Refining a nanobody against a bacterial MPN domain

A tryptophan, set in a loop between a proline and a phenylalanine, was the most distinctive residue of the site on this target, a bacterial MPN domain-containing protein. The binder was a nanobody of 120 residues. Nothing here was measured in the laboratory: structures and effects on binding alike were computed predictions.

Target sequence: MEISGDLLNRIKIHGEETYNEECCGALFGNYSDESRSILDILEFENEKEESRQNRFLITPAQYRSAEKLAKERNLELLGFYHSHPDHPAQPSQFDIDHALPWFIYIIVSINKGEANNLTSWILKEDRSEFDNQKMKVINSEEKTSVLKSEIIF

Starting nanobody: QVQLQESGGGLVQPGGSLRLSCAASGSGILIVIMGWYRQAPGKQREQVATIVGGGITEYADSVKGRFTISRDNAKNTVYLQMNSLKPEDTAVYYCNAYYFQGLRPAQESWGQGTQVTVSS

Residues are numbered sequentially along each chain, rather than by an antibody scheme. In the starting model, the nanobody's CDR1 and CDR2 loops lay against a target helix bearing Pro60, Tyr63 and Arg64. CDR3 reached that helix as well as the target's Trp102, Phe103 and strand residue Tyr31. Every mutation below was in the nanobody, and each candidate was made from and compared with the best design so far, called the template.

1. The first candidate combined L30N in CDR1 with F100Y in CDR3. Leu30 had rested on the target's Pro101, and Phe100 on its Trp102 and Phe103. Under this variant, interaction with the target was predicted to be essentially unaffected, so the starting design remained the template. Asn30 traded the proline contact for a hydrogen bond to the target's Glu125, while Tyr100 kept the aromatic packing and hydrogen-bonded to the target's Glu67. Such bonds may do little more than replace bonds to water, though opposing effects of the two mutations could also have cancelled.

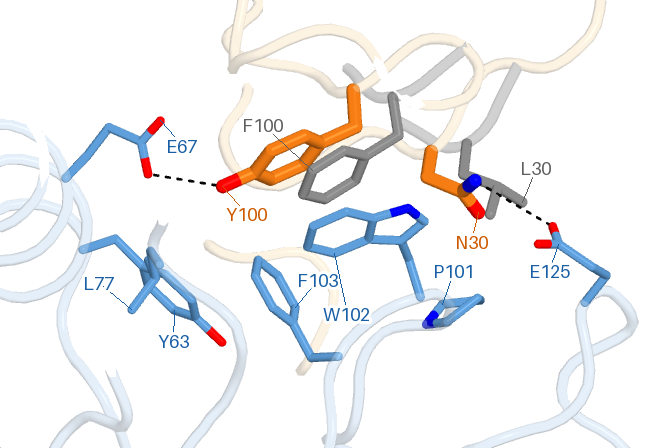
L30N and F100Y near the target's Glu67, Pro101, Trp102, Phe103 and Glu125, with old side chains in gray, new ones in orange and target residues in blue. Throughout, dashed lines are the polar contacts of just the one model drawn; the discussion ignores those that don't recur across predictions.

2. V52L lengthened a CDR2 side chain that had touched the target's Thr59 and Pro60. The bottom line was improved predicted binding, and this candidate became the template. Leu52 kept those contacts and also reached the target's Tyr63 and Leu100. Nearby, the nanobody's Ile56 shifted from the target's Thr59 to its His98, and the nanobody's Glu58 stopped packing on Ala61. The longer side chain probably filled hydrophobic space that valine had left open.

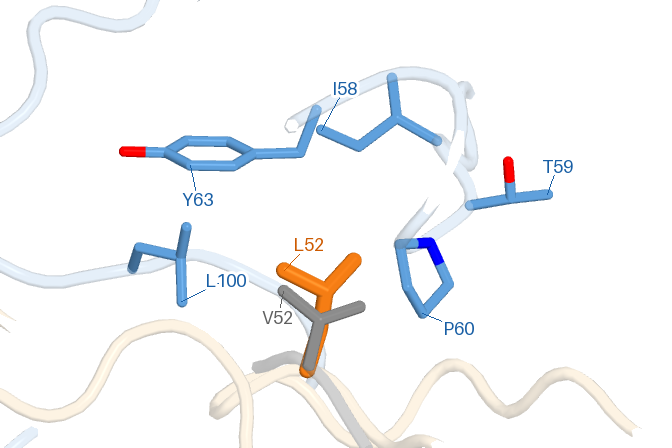
V52L beside the target's Thr59, Pro60, Tyr63 and Leu100.

3. I56T placed a smaller, polar residue in CDR2, where Ile56 had lain against the target's Leu57 and His98. Against the template, modelled binding was roughly equivalent, and the mutation was not kept. Thr56 packed on the target's Ile58 and Thr59 and hydrogen-bonded to the backbone of Ile58. Elsewhere, the target's Arg64 lost a hydrogen bond from the nanobody's Asn96 and a salt bridge with its Glu108. The gains and losses may simply have balanced.

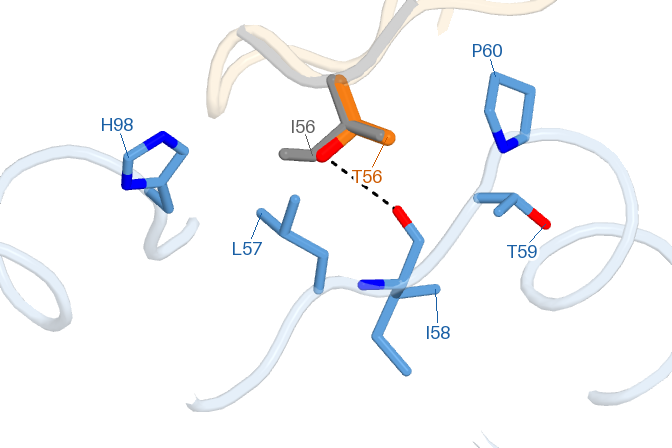
I56T with the target's Leu57, Ile58, Thr59 and His98.

4. Y98F removed the hydroxyl from a CDR3 tyrosine that had packed against the target's Tyr63 and Glu67. The mutation had no appreciable effect on predicted binding, and the template stood. Phe98 settled against the target's Arg64 instead. Since the ring could still lie along the same helix, the hydroxyl seemed to contribute little.

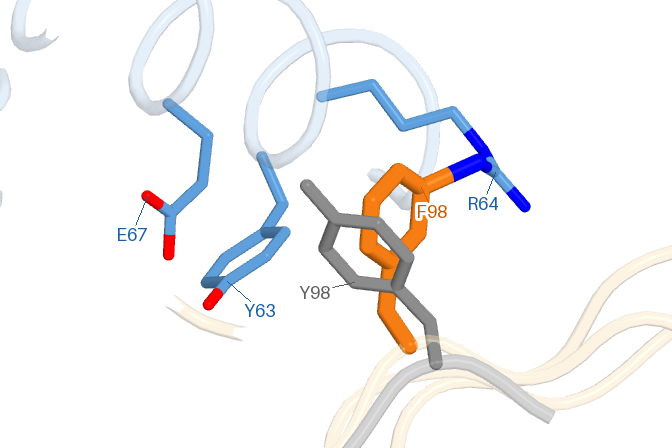
Y98F next to the target's Tyr63, Arg64 and Glu67.

5. T57M altered a CDR2 residue that had only grazed the target's Pro60. Computed affinity stayed near that of the template, which was retained. Met57 found no lasting contact with the target, although the nanobody's framework residue Tyr37 gained a hydrogen bond to the target's Arg64. A larger hydrophobic side chain presumably offers little when it has no surface to bury itself against.

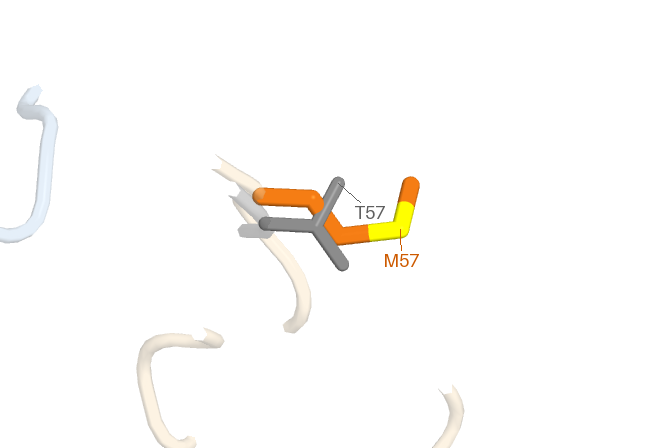
T57M, with no target residue close enough to be drawn.

6. E108W put tryptophan in place of a CDR3 glutamate that had formed a salt bridge with the target's Arg64. Interaction with the target was predicted to be strongly disfavored, and the candidate was dropped. No reliable bound arrangement emerged, so its contacts could not be read. Losing the charge pair may have contributed, but candidate 3 had lost the same bridge without a net penalty. The bulk of tryptophan, or its effect on the shape of CDR3, may therefore have mattered too.

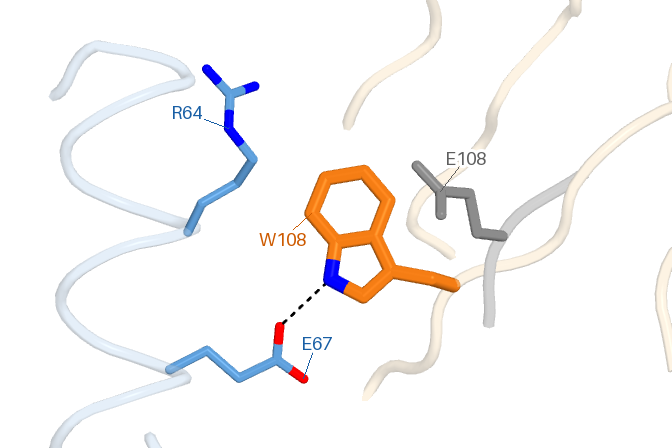
E108W near the target's Arg64 and Glu67.

7. I33L exchanged one isomer for another in CDR1, where Ile33 had sat on the target's Pro60 and Tyr63. The result was better predicted binding, and I33L joined V52L in the template. Leu33 touched the same residues, so the visible differences lay elsewhere. The nanobody's Val32 gained packing on the target's Phe103, its Tyr37 a hydrogen bond to Arg64, and its Leu103 a contact with Glu34, while its Ile56 left His98. Leucine branches farther from the backbone than isoleucine, which may have let the surrounding residues seat more comfortably.

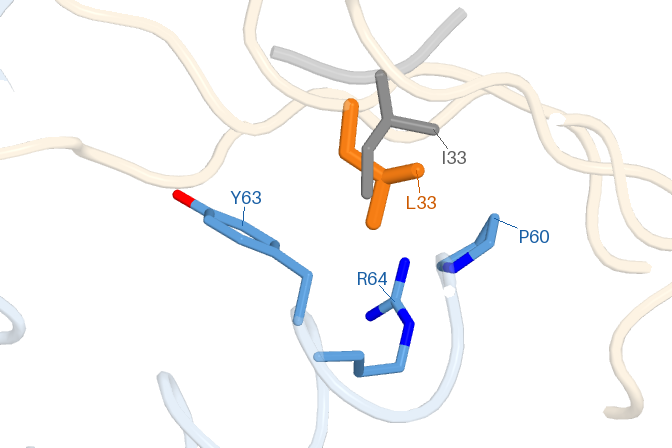
I33L against the target's Pro60, Tyr63 and Arg64.

8. L33F introduced an aromatic ring at that same position, where Leu33 had packed on the target's Pro60 and Tyr63. Compared with the template, modelled binding was far weaker, so leucine stayed. Phe33 touched the target's Tyr63 and Arg64 but no longer Pro60. The nanobody also lost the contacts of Val32 with the target's Phe103, Leu52 with Tyr63, and Leu103 with Glu34. The ring was probably too large for a space that suited leucine, and pushed its neighbors off their partners.

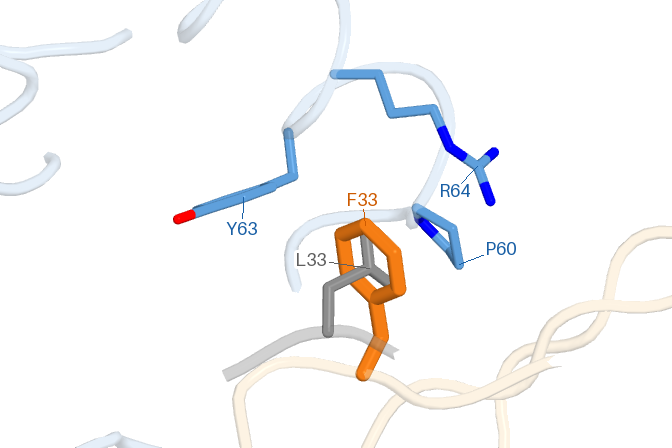
L33F among the target's Pro60, Tyr63 and Arg64.

9. P105K replaced a rigid CDR3 proline, which had touched the target's Tyr31, Glu76 and Trp102, with a flexible, positively charged lysine. The predicted effect on binding was negligible, and the template was unchanged. Lys105 kept only the packing on Glu76, with no salt bridge despite the opposite charges. The nanobody's Leu103 left the target's Glu34, while its Leu52 and Ile56 regained the target's Leu100 and His98, respectively. Those recoveries may have offset the losses around CDR3.

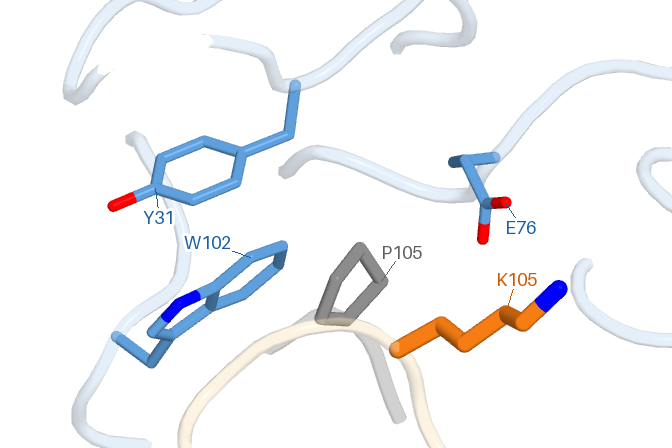
P105K with the target's Tyr31, Glu76 and Trp102.

10. L52E brought a negative charge to the CDR2 position where leucine had contacted the target's Thr59, Pro60 and Tyr63. Computed affinity fell far below that of the template, and the mutation was discarded. The candidate could not be placed on the target with confidence. A likely explanation is that a carboxylate would have to shed its water to enter this largely nonpolar patch, with no positive partner to compensate.

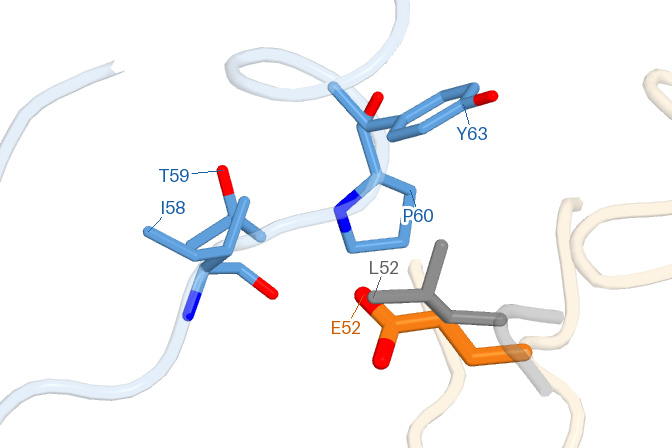
L52E, laid onto the earlier design's pose, beside the target's Ile58, Thr59, Pro60 and Tyr63.

11. L52F offered a larger hydrophobic residue in place of the same leucine, which had rested on the target's Thr59, Pro60 and Tyr63. With this variant, the interaction was predicted to be less favorable, so Leu52 was kept. Phe52 touched the target's Ile58, Pro60, Tyr63 and Leu100 but left Thr59, and the nanobody's Pro105 lost the target's Tyr31. Reaching more residues did not mean a better fit. Together, the variants suggested a nonpolar space that valine underfilled, leucine matched and phenylalanine crowded.

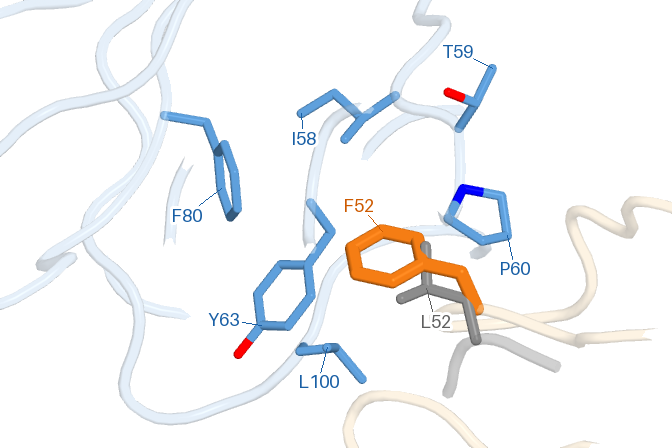
L52F with the target's Ile58, Thr59, Pro60, Tyr63 and Leu100.

12. This candidate paired G54A in CDR2 with Y98L in CDR3. Gly54 had brushed the target's Leu100, and Tyr98 had packed on its Tyr63 and Glu67. The upshot was much poorer predicted binding, and neither mutation was carried forward. Ala54 made only faint contact with the target's Asp97 and Arg127, while Leu98 held Tyr63 alone. The nanobody's Val32, Leu33 and Leu103 lost the target's Phe103, Tyr63 and Glu34, respectively. New contacts, including a salt bridge from the nanobody's Arg104 to the target's Glu76, did not compensate. Either losing the ring or restricting the glycine's backbone could have been responsible.

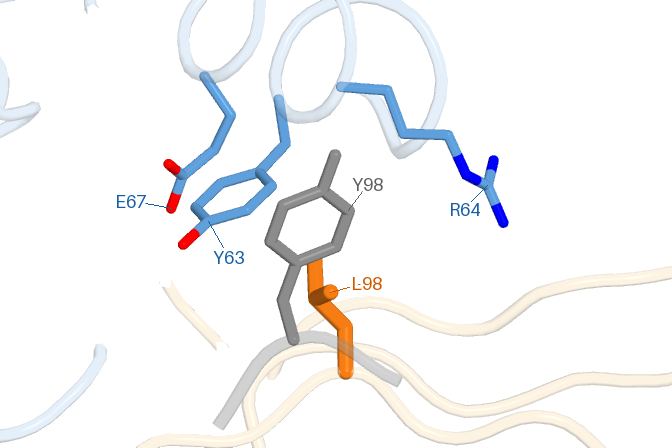
Y98L next to the target's Tyr63, Arg64 and Glu67.

13. L103G and R104L changed adjacent CDR3 residues. Leu103 had hydrogen-bonded through its backbone to the target's Tyr31 and Trp102 and packed on Glu34, whereas Arg104 had scarcely met Trp102. Against the template, modelled binding was stronger, and both mutations were adopted. Gly103 only skimmed the target's Trp102, but Leu104 packed against its Tyr31, Arg36 and Phe103. The nanobody's Pro105 gave up Tyr31 and Trp102, and its Ile56 returned to the target's His98. Glycine may have freed the loop to bury the new leucine, though neither mutation was tested alone, so the credit belonged to the pair.

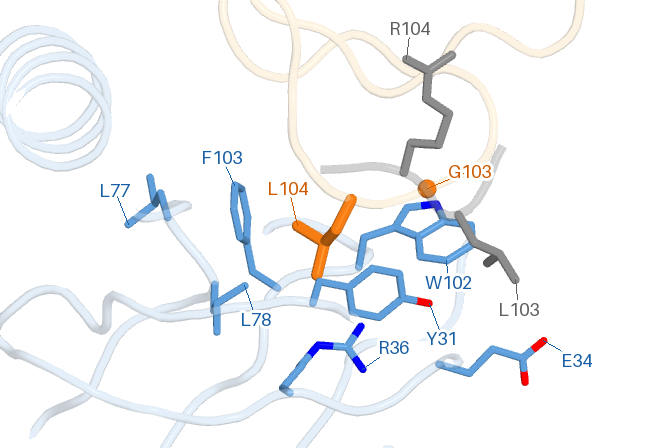
L103G and R104L near the target's Tyr31, Glu34, Arg36, Trp102 and Phe103.

14. G55S in CDR2 was combined with Y98F in CDR3. Gly55 had made no persistent target contact, while Tyr98 had lain on the target's Tyr63 and Glu67. The pair made no real difference to predicted binding and was not kept. Ser55 likewise stayed clear of the target. Phe98 preserved the tyrosine's contacts and added the target's Arg64, and the nanobody's Ile56 picked up Pro60. As in candidate 4, a ring without the hydroxyl appeared sufficient at position 98.

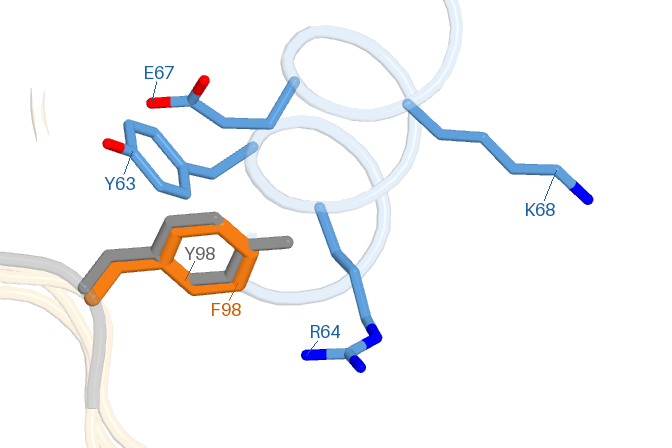
Y98F with the target's Tyr63, Arg64, Glu67 and Lys68.

15. G102R added a long, charged side chain to a CDR3 glycine that had lightly touched the target's Trp102. Computed affinity was greatly diminished, and the template was retained. Arg102 made no stable contact of its own. The nanobody's Leu104 came away from the target's Tyr31 and Arg36, and its Tyr37 from Arg64, although its Tyr98 gained packing on that arginine. Glycine allows backbone angles that other residues resist, so replacing it may have reshaped the loop that presented Leu104.

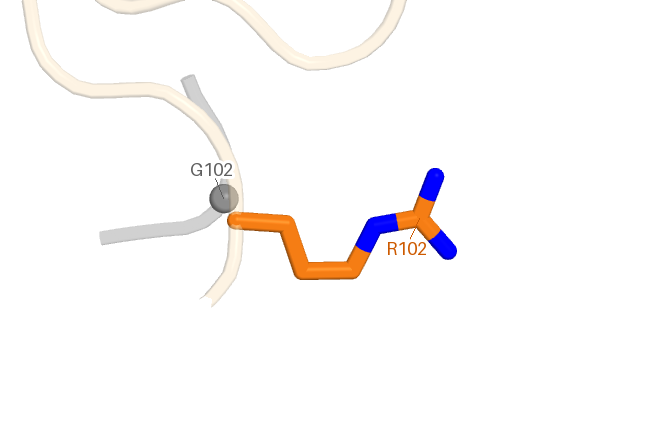
G102R, with no target residue near enough to be shown.

16. L30Y placed an aromatic residue in CDR1, where Leu30 had leaned on the target's Pro101. Under this variant, interaction with the target was expected to be about the same, and leucine was kept. Tyr30 packed on the same proline, and the nanobody's Tyr98 gained contact with the target's Arg64. Taken with the asparagine in candidate 1, this suggested a tolerant position at the rim of the interface.

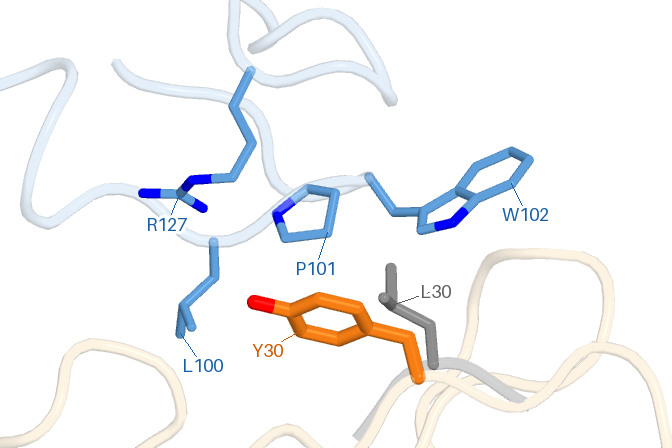
L30Y beside the target's Leu100, Pro101, Trp102 and Arg127.

The best design overall was candidate 13, which carried I33L, V52L, L103G and R104L. Its predicted binding was far better than that of the starting nanobody, and its interface was modelled with confidence.

Final nanobody: QVQLQESGGGLVQPGGSLRLSCAASGSGILIVLMGWYRQAPGKQREQVATILGGGITEYADSVKGRFTISRDNAKNTVYLQMNSLKPEDTAVYYCNAYYFQGGLPAQESWGQGTQVTVSS

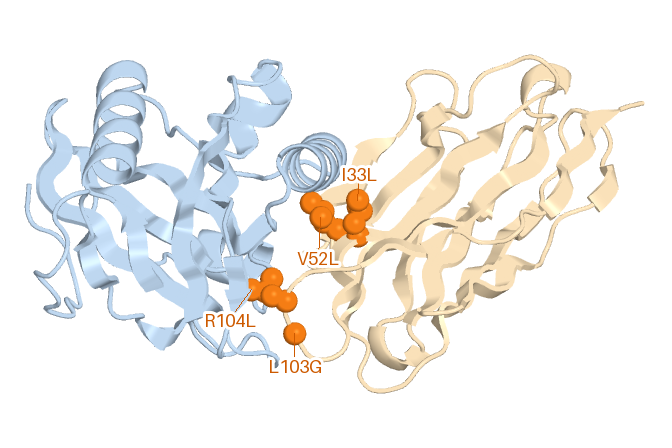
The whole final complex, with the target in pale blue, the nanobody in pale orange and the side chains that differ from the start as orange spheres.

For this target, the predictions favored closely fitted hydrophobic packing on two neighboring surfaces. On the helix, the target's Pro60 and Tyr63 were best served by leucines at nanobody positions 33 and 52, with an aromatic ring, tyrosine or phenylalanine, alongside at 98. On the adjacent loop and strands, the nanobody's Val32 and Phe100 covered the target's Phe103, with Phe100 also on Trp102. Its Leu104, accompanied by glycines at 102 and 103, reached the target's Tyr31, Arg36 and Phe103.

Nanobody positions 30, 55, 56, 57 and 105 tolerated the substitutions tried, but added polar contacts or bulk there brought no predicted gain. The predictions argued against phenylalanine at 33 or 52, a negative charge at 52, arginine in place of Gly102, tryptophan in place of Glu108, and G54A combined with Y98L. Above all, they favored nonpolar side chains sized to the available space, on loops able to hold them in place.